# Interface changes in a nanobody designed against SsrA-binding protein

A phenylalanine on a β-strand was the most distinctive residue of the site on the target, SsrA-binding protein from Mycoplasmatota. Every structure and binding effect described here was predicted by computation, not measured.

Target sequence: MSKVIVKNKFAKSDYEIASTYICGISLLGWEVKSIRAGNVKLTNAFCSISNKNELWLNNANVSQYMLVKCEPYRSRKLLMHKKEILRLKNELDRNALTLIPLSIFWSKNKIKVEIASVKHLKKYDKRQKIKKEEQNKIIKKIIY

Starting nanobody: EVQLVESGGGLVQAGGSLRLSCVASGITISNNLLAWYRQPPGNERDWVATIYKRQLYYADSVKGRFTVSRDNAKNTLYLQMNSLEPEDTATYYCWDLESKIWGQGTLVTVSS

Computed backbone of the complex, before any changes:
Amino acid sequence: MSKVIVKNKFAKSDYEIASTYICGISLLGWEVKSIRAGNVKLTNAFCSISNKNELWLNNANVSQYMLVKCEPYRSRKLLMHKKEILRLKNELDRNALTLIPLSIFWSKNKIKVEIASVKHLKKYDKRQKIKKEEQNKIIKKIIY
Amino acid sequence: EVQLVESGGGLVQAGGSLRLSCVASGITISNNLLAWYRQPPGNERDWVATIYKRQLYYADSVKGRFTVSRDNAKNTLYLQMNSLEPEDTATYYCWDLESKIWGQGTLVTVSS
């Protein structure tokens, strides 16, 4: 049984999703406690693949609850098989895509992260939608 | 040994501009995730901007005013800061994810 902890609010409105993946995440003990309490935000969070072919979650804010040493925006390693990371790296480079987190959730008593390769929606795509809507309005007028 | 050395800080009046530099040694920065953070006096270190390959990310408070860039030939990360406000006063640090090394910081003071 899985339970969503946080969603990236603007993912669907700002991006066209190409592929999704589920990853583990390496956390400090205080981060686990904070995330369990829902003290986590994905605003402006994104994912990267390092030169060592490691997958990272960046700019996710995990709020401190009572601990002495705290880096709320610490980059956190995502856990995915190396072969899958390499295939993902090639997809991103070939198709000019970016990686963003979609959600953080509980699965089988472990914290998991859903990520997506995405493309930013462009003004051109919005223009084509507007042109289609205007064309449909003209057609309806002719019929009536 | 990996070193990051920031420079370009100073005193500037509100509305002014500064360009910060971070010179890297011991690593090649061309594809690294590199970031600028800032620590206002008496406050925690806060994220400012990140460059990763051709992807640029900015904190909401600096969007439209700051630009992050890099010069691979000089192995240098830049932060162009325009339309500076007193709230931008902080020590600015560069960060490299690969090495997990911070620079020493460069102080930016914006007077009203």

Residues were numbered sequentially along each chain, without an antibody scheme. Initially, binder Leu33 (CDR1), Thr50 and Tyr57 (CDR2) surrounded that phenylalanine, target Phe46. Each mutant was built on and compared with the reference, the best design so far.

## Y52W

The Y52W mutant underperformed the starting design in predicted binding and was discarded. In CDR2, Tyr52 had rested on target Ser48 and hydrogen-bonded to the backbone of target Ile49. With the bulkier tryptophan, the nanobody could not be placed reliably, leaving the cause unresolved.

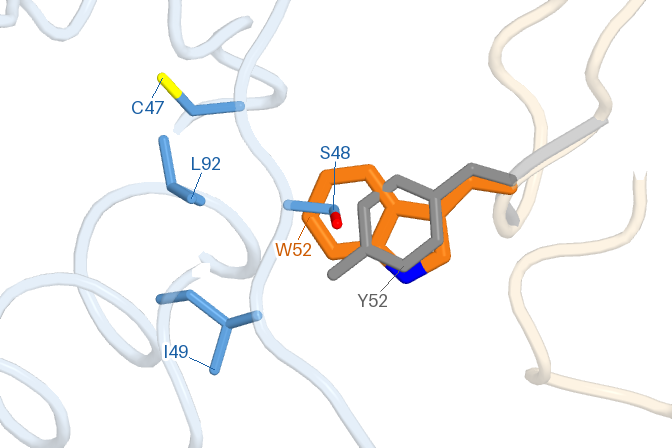
Y52W is shown near target Ser48, Ile49 and Leu92, with the old side chain gray, the new one orange and target residues blue. Each close-up shows one of several predicted models, with close polar atoms joined by dashes; the discussion ignores those that don't recur across predictions.

## Q55S/Y57F

With Q55S/Y57F, the modelled hold on the target loosened, and the reference stood. In CDR2, Gln55 had lain against target Thr98, and Tyr57 against target Phe46. Shortening one and removing the other's hydroxyl gave no dependable complex, and neither change could be blamed alone.

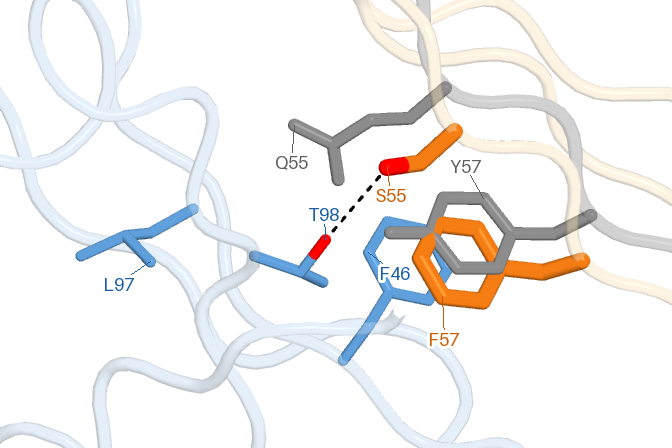
Q55S/Y57F is shown with target Phe46, Leu97 and Thr98.

## T50S/Q55S

T50S/Q55S was predicted to help binding, and this mutant became the reference. Binder Ser50 still met target Phe46 without threonine's methyl group, whereas Ser55 gave up the contact with target Thr98. Elsewhere, framework Lys63 gained a hydrogen bond to target Asn44, and binder Glu98 left target Lys52. Less bulk may have let CDR2 settle better, although the two contributions were not separated.

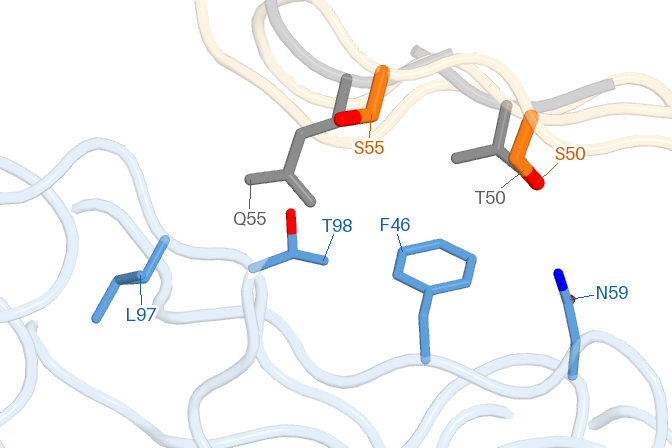
T50S/Q55S is shown with target Phe46, Asn59, Leu97 and Thr98.

## N32D/S50V

Modelling suggested that the binder lost much affinity upon N32D/S50V, which was dropped. Asn32 in CDR1 had hydrogen-bonded to target Asn51, and binder Ser50 had touched target Phe46. The new charge or the branched valine might have disturbed these contacts, but no reliable structure emerged.

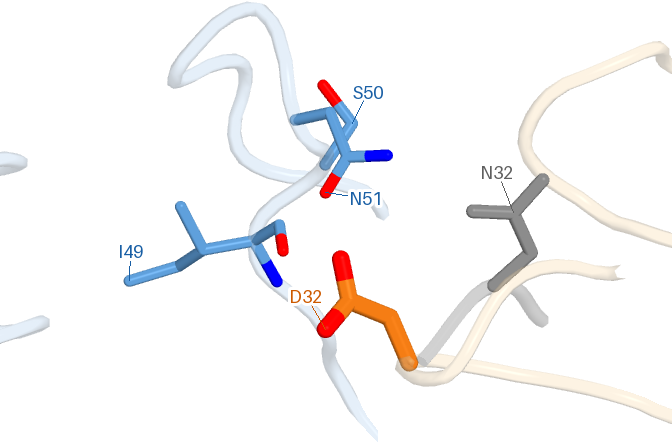
N32D is shown with target Ile49, Ser50 and Asn51.

## K53R

The predicted effect of K53R, judged against the reference, was about neutral, so lysine stayed. Both CDR2 side chains formed a salt bridge with Asp93 on a target helix, suggesting that either positive group sufficed. New hydrogen bonds, from binder Arg54 to the target Asn95 backbone and from binder Ser55 to target Thr98, brought no evident advantage.

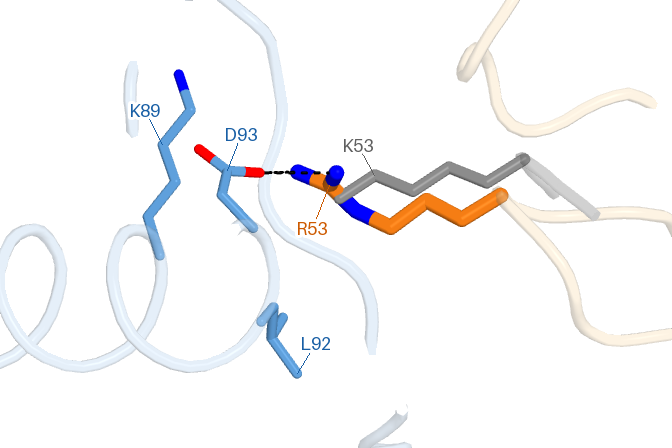
K53R is shown with target Lys89, Leu92 and Asp93.

## Y52M/L97Q

The Y52M/L97Q mutant fell far short of the reference in computed binding and was set aside. Binder Tyr52 had contacted target Phe46, Ser48 and Ile49, while Leu97 in CDR3 had leaned on target Trp56. The mutant's placement was uncertain; trading a flat ring for flexible methionine was one possible cause.

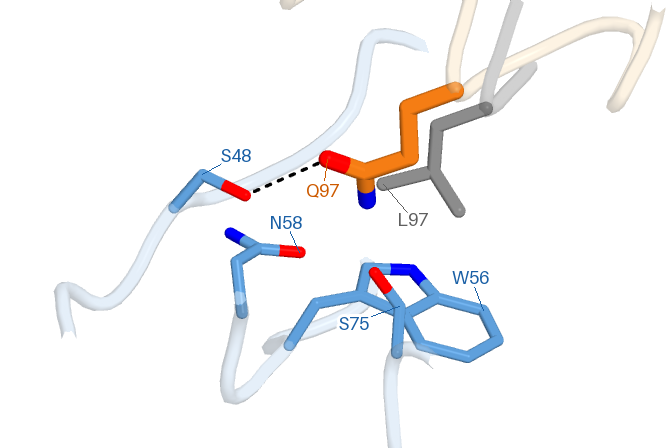
L97Q is shown with target Ser48, Trp56, Asn58 and Ser75.

## S50D/Y52F

With S50D/Y52F, the predicted hold loosened greatly, and neither change was kept. Aspartate put a charge where serine had met the nonpolar ring of target Phe46, and phenylalanine lacked the hydroxyl that probably bonded to the target Ile49 backbone. Either could have been costly, but no trustworthy complex was obtained.

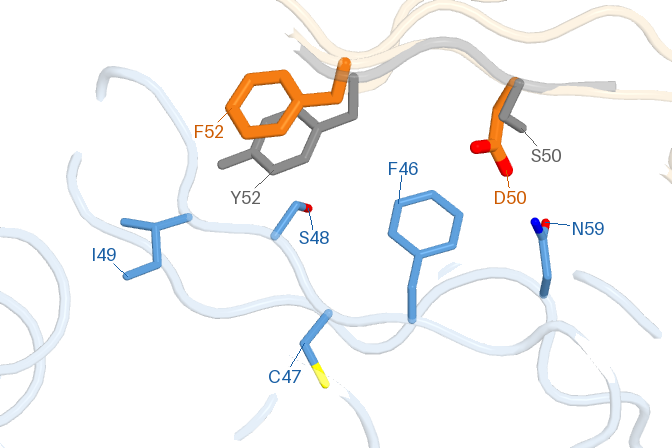
S50D/Y52F, laid onto the earlier design's pose, is shown with target Phe46, Ser48, Ile49 and Asn59.

## Y52I/Y58H

Y52I/Y58H severely hindered modelled binding and was rejected. Tyr58 in CDR2 had only grazed target Asn44, so the loss of binder Tyr52, with its ring packing and hydrogen bond, seemed the likelier cause. Without a well-defined complex, this remained an inference.

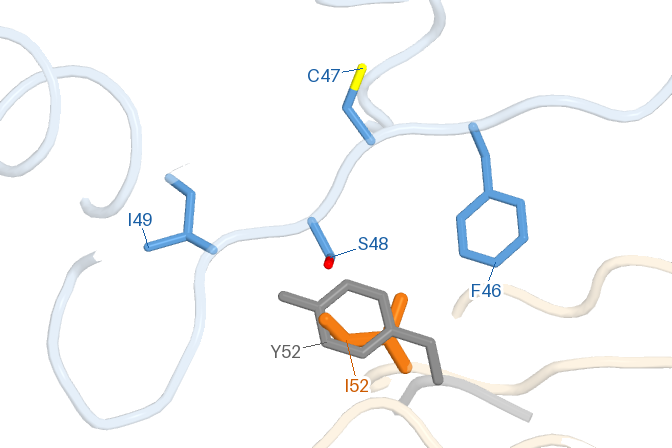
Y52I is shown with target Phe46, Cys47, Ser48 and Ile49.

## N32Y/Y57L

Modelling indicated a large loss of affinity upon N32Y/Y57L, leaving the reference unchanged. A bulky ring replaced the amide bonded to target Asn51, and leucine replaced the ring against target Phe46. The mutant had no settled orientation from which to explain the loss.

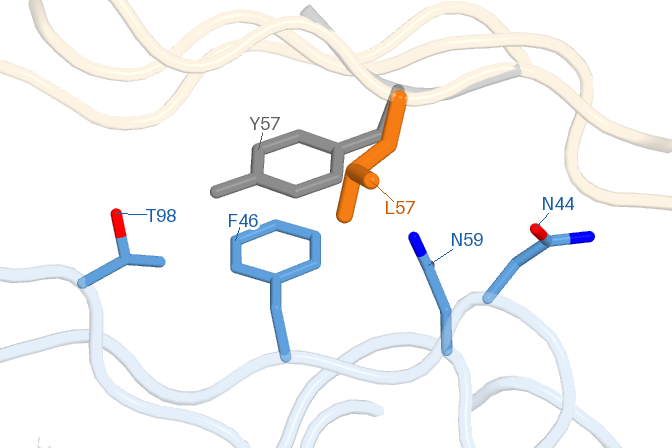
Y57L, laid onto the earlier design's pose, is shown with target Asn44, Phe46, Asn59 and Thr98.

## Y52W/L97Q

The computed effect of Y52W/L97Q was an improvement, and both changes joined T50S/Q55S in the reference. Binder Trp52 covered target Ser48, Ile49 and Leu92, though without tyrosine's backbone hydrogen bond or contact with target Phe46. Binder Gln97 stayed against target Trp56 and added a hydrogen bond to target Asn58. Binder Ser55 and Tyr57 gained hydrogen bonds to target Thr98, while binder Leu33, Trp47 and Lys100 lost contact with target Asn58, Tyr73 and Trp56, respectively.

Y52W alone had fared worse in the starting design, as had L97Q alongside Y52M. Any benefit from the indole's reach to the hydrophobic leucine therefore appeared to depend on Gln97, the earlier serines, or both.

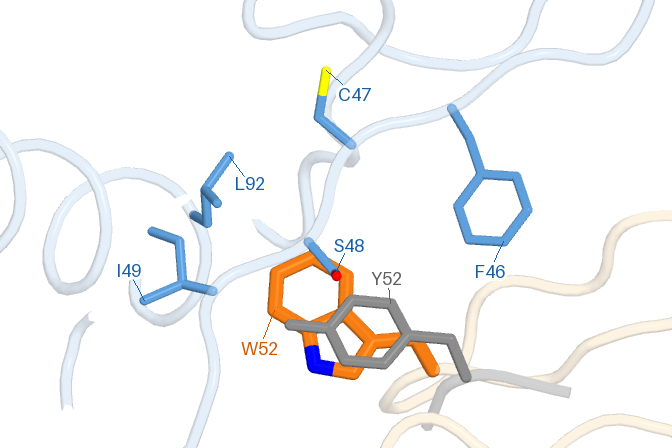
Y52W is shown with target Phe46, Ser48, Ile49 and Leu92.

## N31V/Y58I

The N31V/Y58I mutant underperformed the reference in predicted binding and was not retained. CDR1 position 31 merely brushed target Asn51 before and after. Binder Ile58 lost tyrosine's faint contact with target Asn44, and the hydrogen bond from binder Lys63 to that asparagine disappeared, possibly explaining the decline.

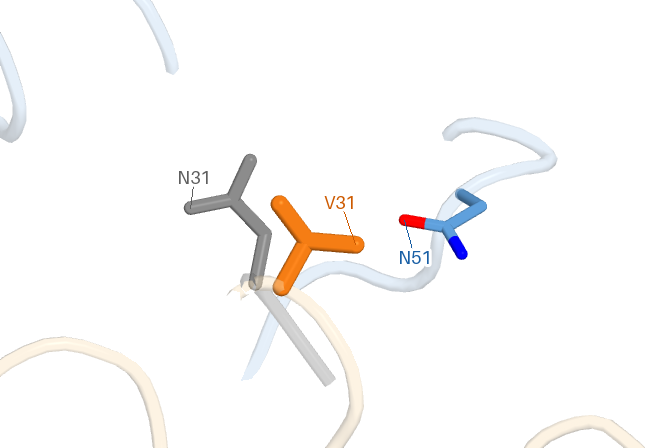
N31V is shown with target Asn51.

## Y57F

With Y57F, the modelled hold tightened greatly, and the change entered the reference. Binder Phe57 remained on target Phe46 and packed against target Thr98 instead of hydrogen-bonding to it. Binder Ser55 also packed against that threonine, and binder Trp52 gained a hydrogen bond to the target Ile49 backbone. Removing the hydroxyl plausibly allowed a closer fit. The same change had fared worse in Q55S/Y57F, so its value apparently depended on the other substitutions now present.

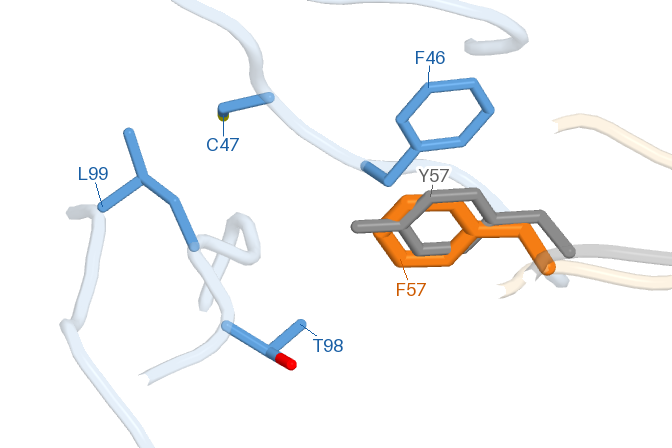
Y57F is shown with target Phe46, Cys47, Thr98 and Leu99.

## S50V/Q97S

S50V/Q97S was predicted to hinder binding strongly and was discarded. Binder Val50 still touched target Phe46, while Ser97 lost glutamine's light contacts with target Ser48, Trp56 and Asn58. These small differences did not readily explain so large a loss. Both Val50 mutants fared badly, consistent with crowding, but each carried a second change.

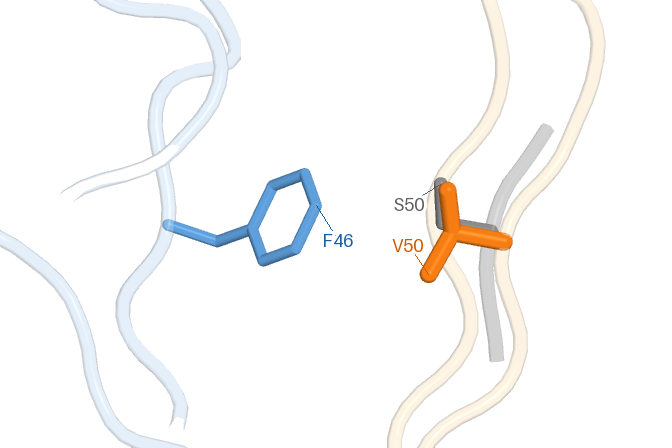
S50V is shown with target Phe46.

## L33N/F57L

Modelling suggested that affinity dropped sharply upon L33N/F57L, so the reference stood. Both new residues still met target Phe46, but binder Leu57 no longer reached target Thr98. A polar amide and a smaller, nonaromatic side chain probably made poorer surroundings for the target's ring.

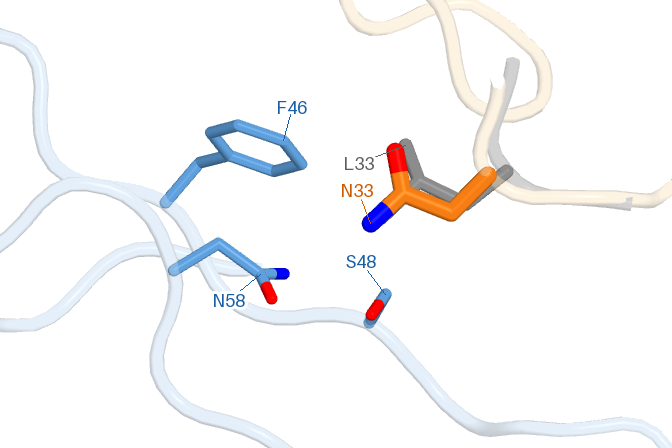
L33N is shown with target Phe46, Ser48 and Asn58.

## L33F

The effect of L33F on predicted binding was a large reduction, and leucine was kept. Binder Phe33 maintained contact with target Phe46 and added one with target Asn58, so lost contacts were not the explanation. The rigid ring may have been too large for the space.

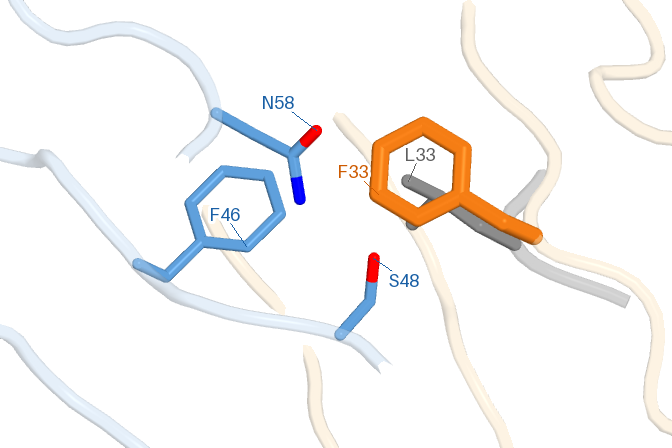
L33F is shown with target Phe46, Ser48 and Asn58.

## S55N

The S55N mutant trailed the reference in computed binding and was dropped. Binder Asn55 preserved serine's interactions with target Thr98 and added a hydrogen bond to the target Leu97 backbone, while binder Gln97 bonded to target Asn58. The contacts did not account for the decline, although stripping water from an amide can cost more than its bonds return.

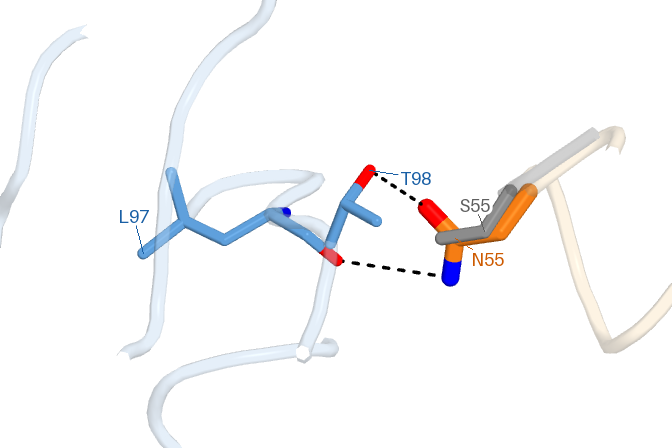
S55N is shown with target Leu97 and Thr98.

## E98H

With E98H, the predicted hold loosened markedly, and glutamate stayed. Glu98 in CDR3 had lain against target Ser50 and Asn51 and hydrogen-bonded to the latter's backbone. Histidine only skimmed that asparagine, suggesting that it could not replace the carboxylate as a hydrogen-bond acceptor there.

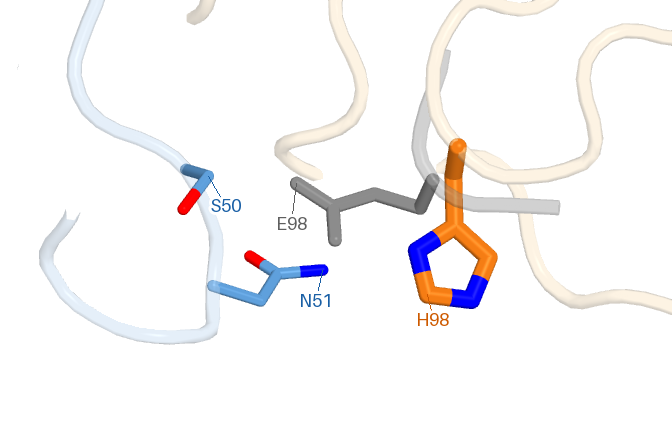
E98H is shown with target Ser50 and Asn51.

## T50S/Y52W/Q55S/Y57F/L97Q

The best design overall carried T50S/Y52W/Q55S/Y57F/L97Q. Its predicted binding far exceeded that of the starting nanobody, and its interface was modelled with confidence.

Final sequence: EVQLVESGGGLVQAGGSLRLSCVASGITISNNLLAWYRQPPGNERDWVASIWKRSLFYADSVKGRFTVSRDNAKNTLYLQMNSLEPEDTATYYCWDQESKIWGQGTLVTVSS

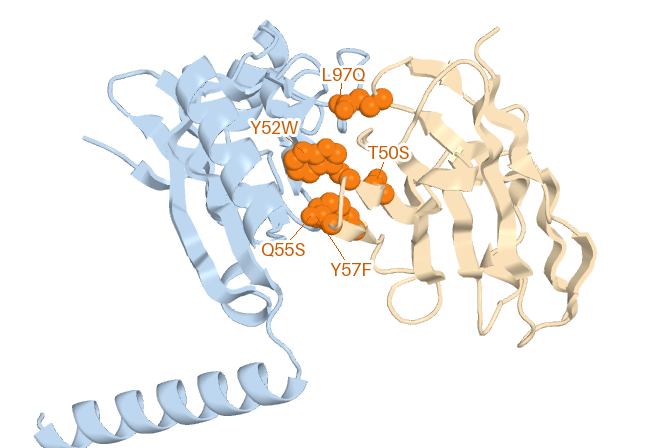
The whole final complex is shown with the target pale blue, the binder pale orange and side chains that differ from the start as orange spheres.

The predictions favored surrounding target Phe46 with a medium aliphatic residue at binder position 33, a small one at 50 and phenylalanine at 57. In that setting, binder Trp52 spanned target Ser48, Ile49 and Leu92, a small Ser55 suited target Thr98, and Gln97 lay at the margin. The polar contacts paired binder Asn32 and Glu98 with target Asn51, and a positive residue at binder position 53 with target Asp93. Framework Trp47, Asp60 and Lys63 gathered around target Asn44.

The predictions disfavored Phe33, Asn55 and His98 in the binder. On the weaker evidence of double mutants, they also argued against valine or aspartate at 50, nonaromatic residues at 52 or 57, and replacing Asn32 or Tyr58. Overall, they favored side chains that fitted together over extra hydrogen bonds alone.